Mutating a minibinder against a Myxococcales carrier domain

This site posed a mixed chemical problem: exposed leucine, methionine and phenylalanine side chains lay among acids and amides, so a partner had to cover greasy surface without stranding polar groups. The target was a carrier domain-containing protein from a Myxococcales bacterium, and its partner an 81-residue minibinder. All structures, and all judgments of whether a mutation helped, hurt or left binding alone, were computed rather than measured.

Target sequence: MPLKTGGGSSPERLAEIHSDLVMILRDHCELPGDWAPSTRLQADLGLDSMGLLNFALEVENHFQVFLNEPPDQPPETLREVAELVAQALDSLA

Starting binder: SKYKIYIRLNKEKGTIDVFAEGENIPQSEFYDYRREVYDILREFRENLQNGMSFDDALEEMEEAFEELEEKGDIEIDVEVN

Predicted starting complex, target first:
């Protein structure tokens, strides 16, 4: 039985969020692909500042959350975006 | 305006599409504008959920976006499809 004592999202929810992120990249950002959670937003996907803004807007609209990342610590990977989404969804609950 | 955010409302489906284009901007302006857009869209959705007519909710949202446009280098393009 779970020994978790702190925060953190279930692997199943993070996987579902990740699947939605891949769909957003395909459908709204013109970046189709089998992007893994370790995929880097700038280095691998090639997003510049406007691409990062657009992706953030699309994610926030899809999940109806604000990501609330510290402005000086933007997420580097899809996994980090998914974790921010999960945290934001938990804050609504 | 150095960048533009497009808001596309589909009245029949009840969906909102959001996307951005333009020149690079300082990262701190990124975050502030994202927050403002999120707050305005959330209020629009809440107004509809609370029974406000679509036209009244749209008018309030457009007024809020006009105030945002007065503050900076952003343009908001709202269209209903």
């Amino acid at each position: 039985m779970p020994l978790k004592t702190g925060g953190g999202s279930s692997p199943e929810r993070l996987a579902e969020i990740h699947s939605d992120l891949v769909m957003i990249l395909r459908d709204h950002c013109e970046l189709p692909g089998d992007w893994a959670p370790s995929t880097r937003l700038q280095a691998d996907l090639g997003l510049d500042s406007m691409g990062l803004l657009n992706f953030a807007l699309e994610v926030e609209n899809h999940f109806q959350v604000f990501l609330n990342e510290p402005p000086d610590q933007p997420p580097e990977t899809l996994r980090e975006v998914a974790e921010l989404v999960a945290q934001a969804l938990d804050s609504l609950a | 305006s150095k960048y533009k955010i497009y808001i596309r409302l589909n009245k029949e489906k009840g969906t909102i599409d959001v996307f951005a284009e333009g020149e690079n901007i300082p990262q701190s302006e990124f975050y502030d504008y994202r927050r403002e857009v999120y707050d305005i869209l959330r209020e629009f959705r809440e107004n509809l959920q609370n029974g406000m007519s679509f036209d009244d909710a749209l008018e309030e949202m457009e007024e809020a976006f006009e105030e945002l446009e007065e503050k900076g280098d952003i343009e908001i393009d709202v269209e209903v499809n």

Each round mutated the incumbent, meaning the best binder so far.

1. F19P replaced Phe19, on the binder's second strand, which only grazed target Asn54 and Glu58. Here is what it did: it sharply lowered predicted affinity. No reliable pose emerged, and the starting design stayed. Proline lacks an amide hydrogen and restricts the backbone, so it may have distorted a strand that hydrogen-bonded to the target.

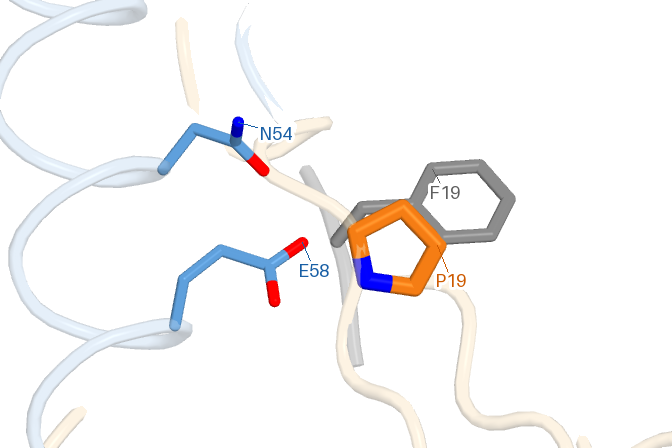
F19P overlaid near target Asn54 and Glu58, with the old side chain gray, the new one orange and target residues blue. Here and below, any dashes link polar atoms that lie close in one sampled model; a bond that most other predictions lack is treated as absent in the text.

2. Y3A, F19Y, A20S and Y31Q came together. Tyr3 and Phe19 hardly met the target, but Ala20 touched target Leu53 and Asn54, and Tyr31 lay against target Phe66, Glu69 and Pro71. According to the prediction, the set made the binder far worse at holding the target. No trustworthy complex was available to apportion blame.

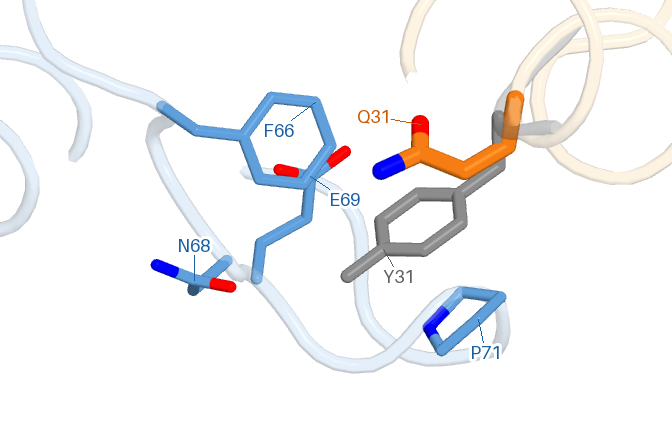
Y31Q overlaid near target Phe66, Asn68, Glu69 and Pro71.

3. E23Y, N24S, F30I and R34Q were combined. The first three positions respectively grazed target Met50, hydrogen-bonded to its Ser49 and rested on its Leu53. Arg34 crossed target Leu53, Ala56, Leu57 and Phe66 and formed salt bridges with its Glu60 and Glu69. The computed binding call was a large loss, with no dependable pose. Losing those bridges plausibly contributed.

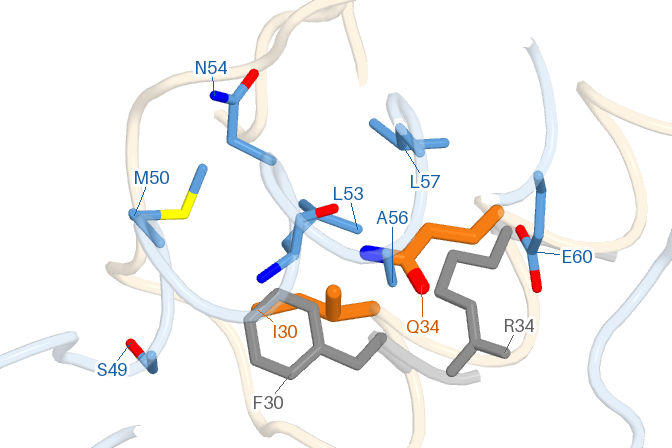
R34Q and F30I overlaid near target Leu53, Leu57 and Glu60.

4. Y31A, R34W and Y38S replaced three first-helix residues touching target Phe66, while R45N replaced an arginine contacting target Asn61 and Gln64. Given these mutations, the binder was expected to bind far worse. Its placement became uncertain, perhaps because so much of the helix's contact face changed at once.

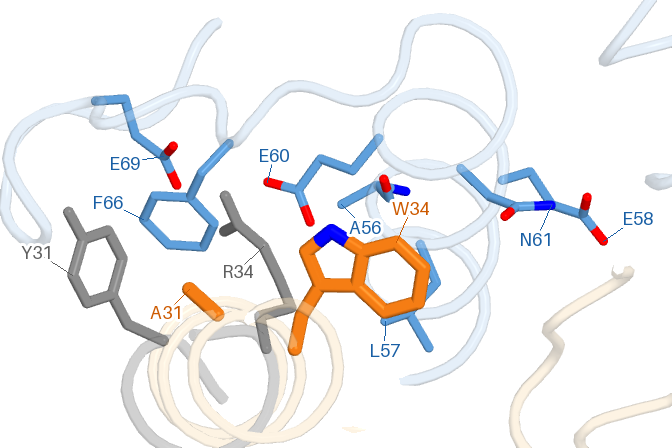
R34W and Y31A overlaid near target Glu60, Phe66 and Glu69.

5. Here G22H, N24L, R34Y and R45Y were examined. Gly22 had brushed target Met50, while the other three made polar contacts with target Ser49, Glu60, Asn61 and Glu69. Predicted binding was greatly diminished, and no convincing pose remained. Tyrosine cannot replace arginine's charge, though no single cause was isolated.

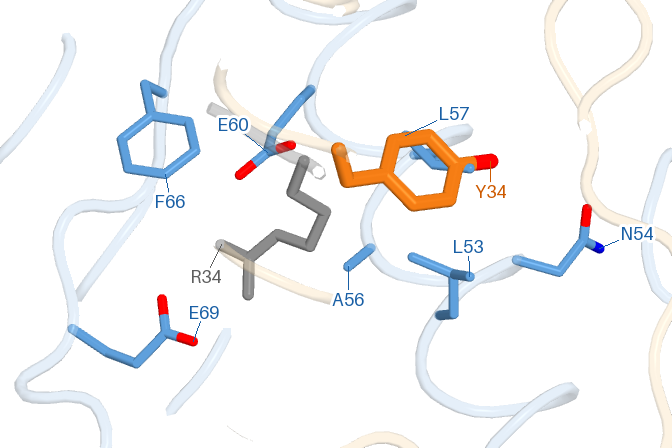
R34Y overlaid near target Glu60, Phe66 and Glu69.

6. R45N alone shortened Arg45, which hydrogen-bonded to target Asn61 and leaned on target Gln64. Its effect was a steep drop in predicted affinity. The binder adopted a different pose, with Asn45 just brushing target Met50. Arginine's reach probably helped fix the original orientation.

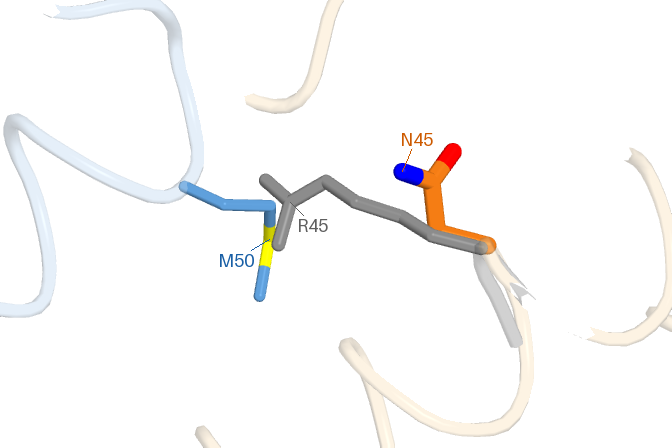
R45N overlaid near target Met50.

7. Q27Y changed Gln27, in the first helix, which skimmed target Pro71 and Pro74. According to the prediction, it made the binder better at holding the target, and this variant became the incumbent. Tyr27 nestled against target Leu52, Glu69 and Pro74 and hydrogen-bonded to that glutamate, while binder Ser28 gained contact with target Pro71. A ring tipped with a hydroxyl seemed to suit this partly greasy, partly acidic patch.

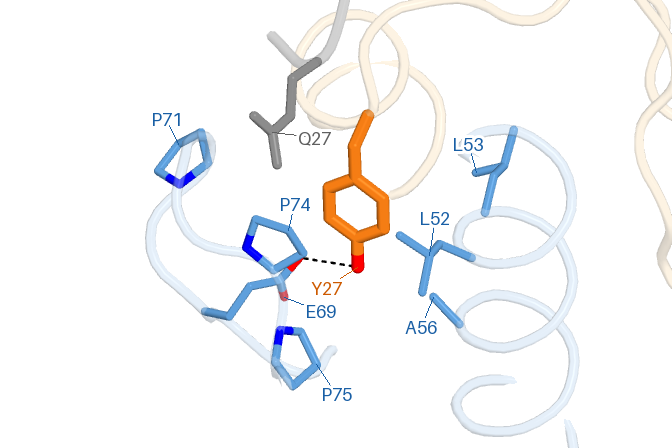
Q27Y with target Leu52, Glu69, Pro71 and Pro74.

8. R34K exchanged the arginine bridging target Glu60 and Glu69 for another cation. The computed call was a loss. Lys34 retained target Leu57, Phe66 and the Glu60 bridge, but gave up target Leu53, Ala56 and Glu69. The binder's second strand also lost its original backbone hydrogen bonds, although it gained one to target Gln64. Lysine's single amine apparently could not span both acids as arginine's broad guanidinium group had.

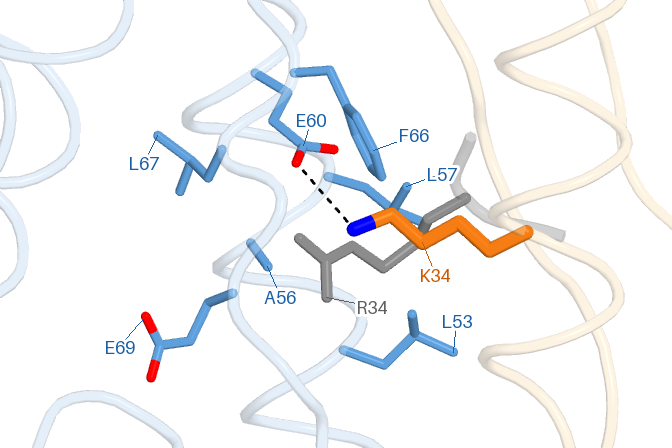
R34K with target Leu57, Glu60, Phe66 and Glu69.

9. E62I altered Glu62, a second-helix residue with no lasting target contact. With this mutation, the binder was expected to bind about as before, so the incumbent stayed. Ile62 also made no lasting contact, which likely explained the indifference.

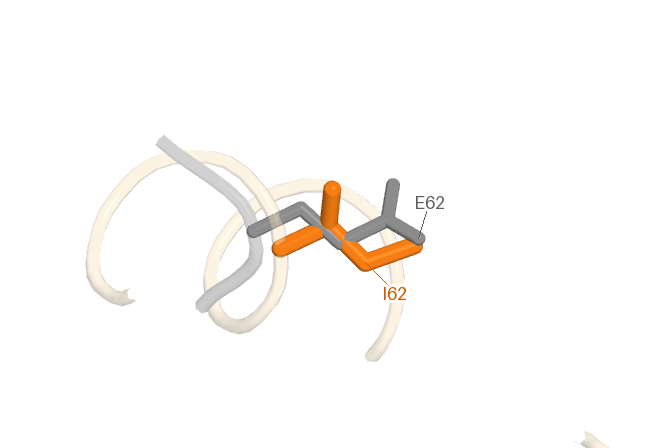
E62I, with no target residue close enough to draw.

10. Here A20Q was examined. Ala20 sat against target Leu53, its backbone hydrogen-bonded to target Asn54. Modelled binding was severely diminished, leaving no credible pose. Glutamine was probably too bulky where the strand approached the target so closely.

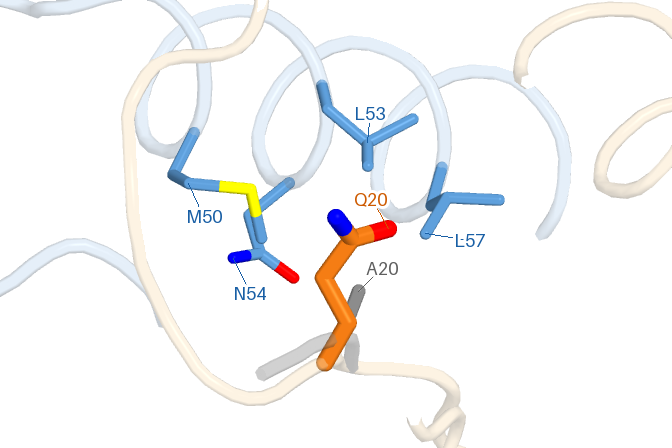
A20Q overlaid near target Leu53 and Asn54.

11. R45I put a branched hydrocarbon in place of the arginine contacting target Asn61 and Gln64. It lowered predicted affinity greatly. The binder lay differently, with Ile45 scarcely reaching target Met50. As with asparagine, the result suggested that this position needed a long hydrogen-bond donor.

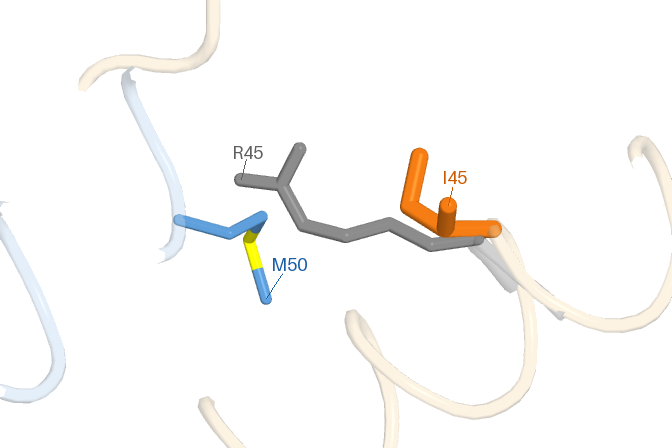
R45I overlaid near target Met50.

12. R34I replaced the arginine that covered the target's hydrophobic patch and paired with its Glu60 and Glu69. The prediction made this binder far worse at holding the target, with no settled pose. Hydrophobic bulk alone seemed a poor substitute for reach and charge.

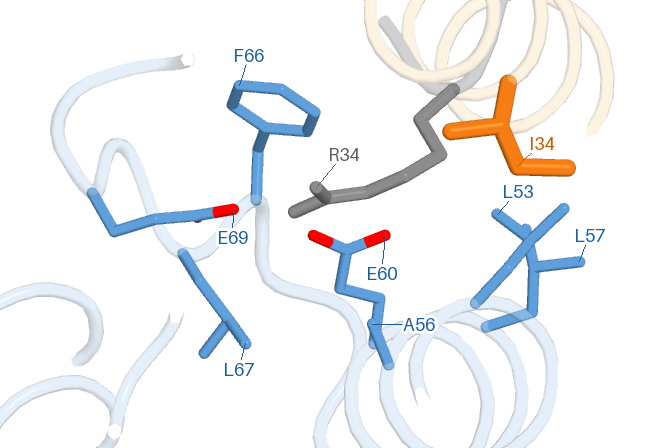
R34I overlaid near target Leu57, Glu60 and Glu69.

13. D17I, E21N, F30Y and R45G came together. Asp17 and Glu21 made only glancing contacts, Phe30 rested on target Met50 and Leu53, and Arg45 engaged target Asn61 and Gln64. The computed call was a heavy loss, and the binder could not be placed reliably. Earlier rounds suggested that removing Arg45 could suffice, but the other mutations were not tested separately.

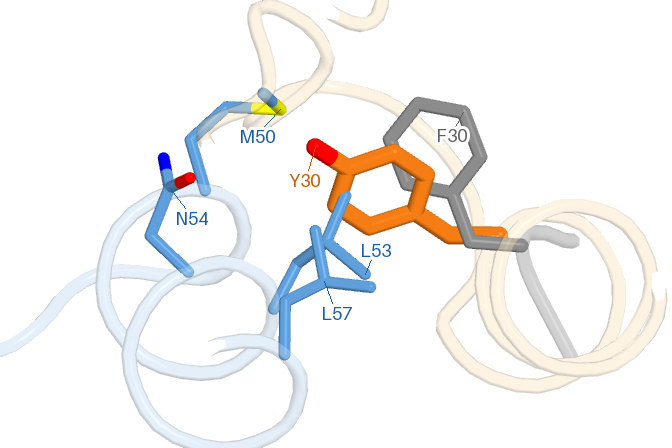
F30Y overlaid near target Met50 and Leu53.

14. N24D, Y31L, R35E and R45D replaced residues hydrogen-bonded to target Ser49, the Glu69 backbone, Asn68 and Asn61, respectively. Given this set, the binder was expected to bind far worse. In a different pose, Asp24 had no stable partner, while Leu31, Glu35 and Asp45 met target Glu60, Leu57 and Met50, respectively. Both the loss of Arg45 and added negative charge near an acidic surface may have mattered.

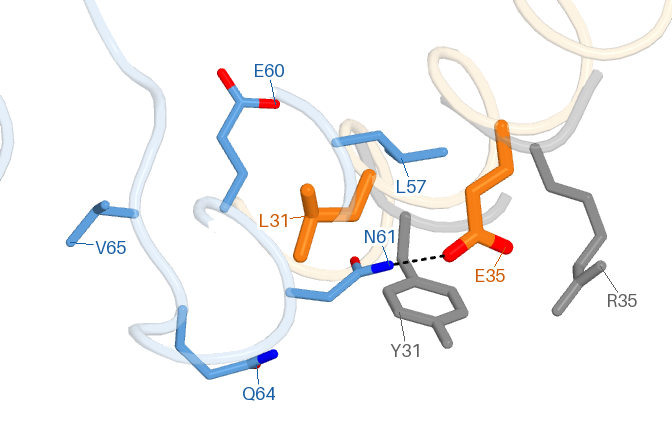
Y31L and R35E overlaid near target Leu57 and Glu60.

15. Here E21R, Y27R, S28F and R34I were examined. Glu21 had grazed target Met50, Tyr27 and Ser28 had lain on target prolines, and Arg34 had bridged the target's two acids. Predicted binding was greatly diminished, without a reliable pose. R34I had been very damaging alone, so little could be inferred about its companions.

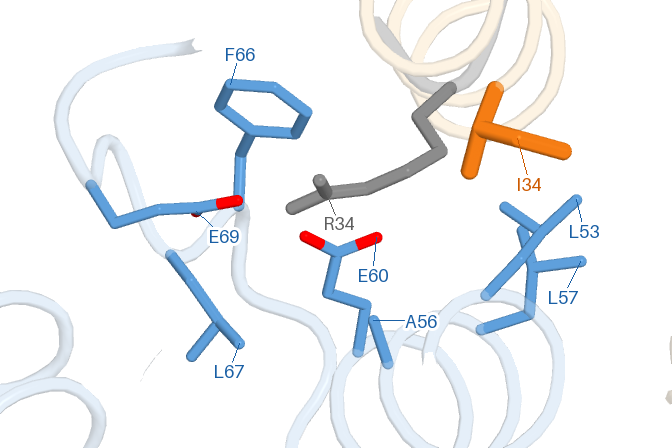
R34I overlaid near target Glu60, Phe66 and Glu69.

16. D17F, A20L, Y31L and R34K changed the peripheral Asp17, Ala20 beside target Leu53, and two residues on target Phe66. Together they sharply lowered predicted affinity. The pose shifted: Phe17 met target Asn61, Leu20 met target Met50 and Leu53, and Leu31 kept only target Pro71. Lys34 bridged both target acids this time but lost the hydrophobic contacts, suggesting that arginine's real advantage was doing both jobs at once.

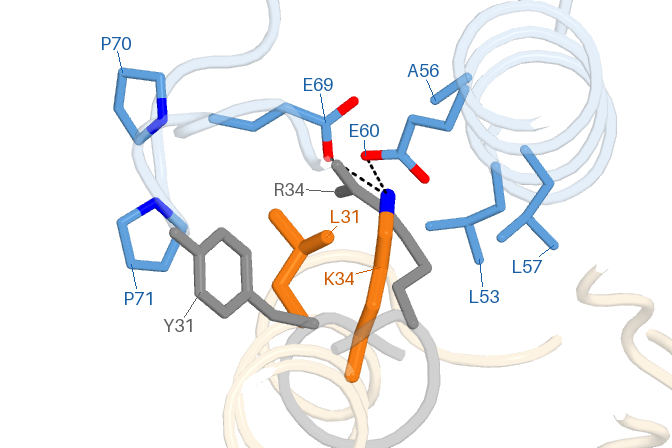
R34K and Y31L with target Glu60, Glu69 and Pro71.

17. Y27E replaced the tyrosine lying against target Leu52, Glu69 and Pro74. According to the prediction, the binder became far worse at holding the target. Glu27 found no steady partner, the pose shifted, and binder Ser28 and Tyr31 lost, respectively, contact with target Pro71 and a hydrogen bond to the target's Glu69 backbone. Since neutral glutamine had been tolerated here, repulsion from that glutamate was a plausible cause.

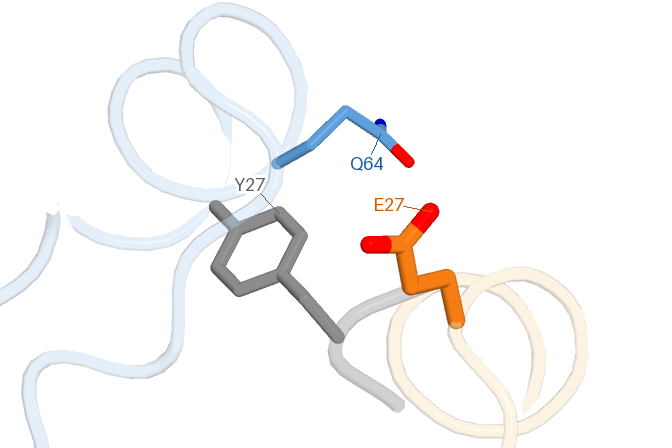
Y27E overlaid near target Gln64.

18. N24D, Y27Q, Y33L and L68F were combined. Asn24 had touched target Asp48 and Ser49, and Tyr27 target Leu52, Glu69 and Pro74, whereas Tyr33 and Leu68 had no lasting contacts. The computed call was a gain, making this the incumbent. Asp24 kept the hydrogen bond to target Ser49, and Leu33 reached target Leu53. Binder Ile25 settled onto both of those target residues, and binder Tyr3 onto target Met50. Gln27 and Phe68 made no steady contact. Closer packing around target Leu53 may have outweighed the contacts lost with Tyr27, but no one mutation could be credited.

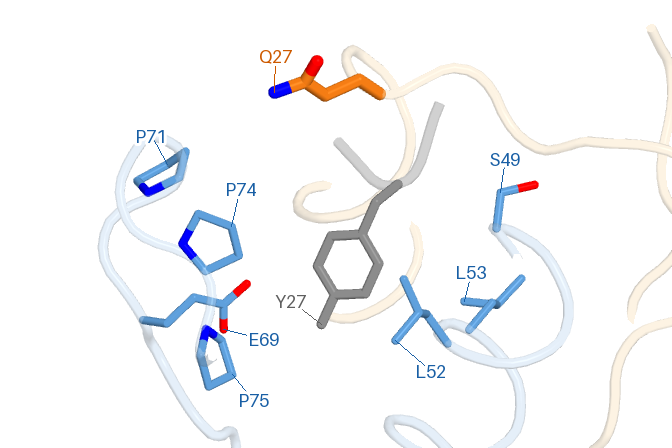
Y27Q with target Leu52, Glu69 and Pro74.

19. A20G removed the methyl group that Ala20 rested on target Leu53. With this mutation, the binder was expected to bind far worse. Gly20 kept the backbone hydrogen bond to target Asn54 but lost the packing, and binder Ile25 no longer pressed on target Ser49. The methyl probably filled a small space, and glycine may also have loosened the strand.

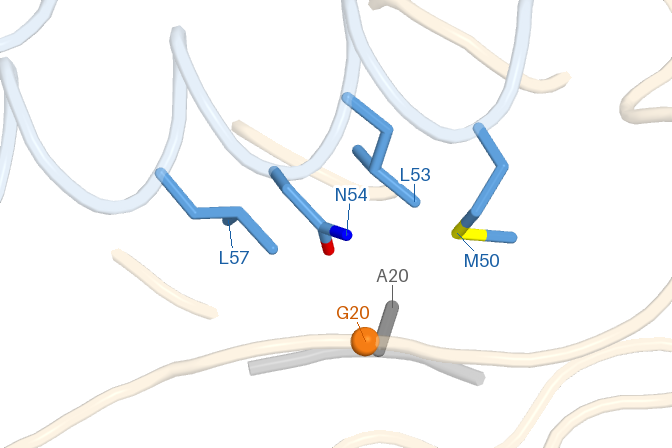
A20G with target Leu53 and Asn54.

The best design came from round 18 and was predicted to bind far better than the start. It carried N24D, Y33L and L68F, with position 27 back at glutamine.

Final binder: SKYKIYIRLNKEKGTIDVFAEGEDIPQSEFYDLRREVYDILREFRENLQNGMSFDDALEEMEEAFEEFEEKGDIEIDVEVN

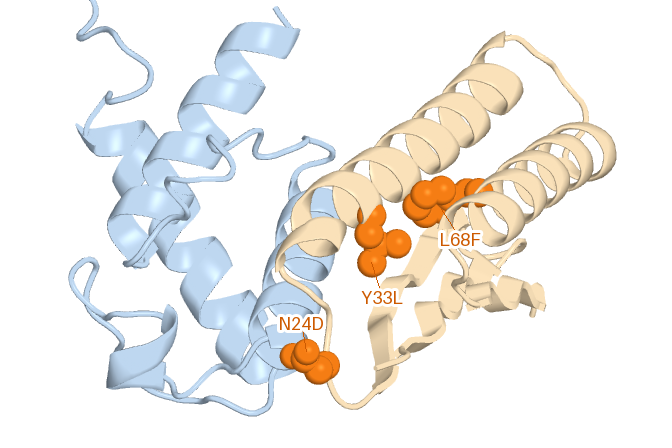
The final complex, with the target pale blue, the binder pale orange and side chains that differ from the start as orange spheres.

For this target, the predictions favored three binder residues most clearly: arginine at 34, lying across hydrophobic surface while pairing with target Glu60 and Glu69; arginine at 45, reaching target Asn61 and Gln64; and alanine at 20, fitted against target Leu53. With less direct evidence, they favored hydrophobic side chains at 25, 30 and 33 around target Leu53, valines at 18 and 37 on target Leu57, tyrosines at 31 and 38 on target Phe66, and a partner at 24 to hydrogen-bond with target Ser49. Tyrosine at 27 helped but was dispensable. The predictions disfavored proline at 19, an acid at 27, glycine or a bulky residue at 20, and every replacement tried for either key arginine, even lysine at 34.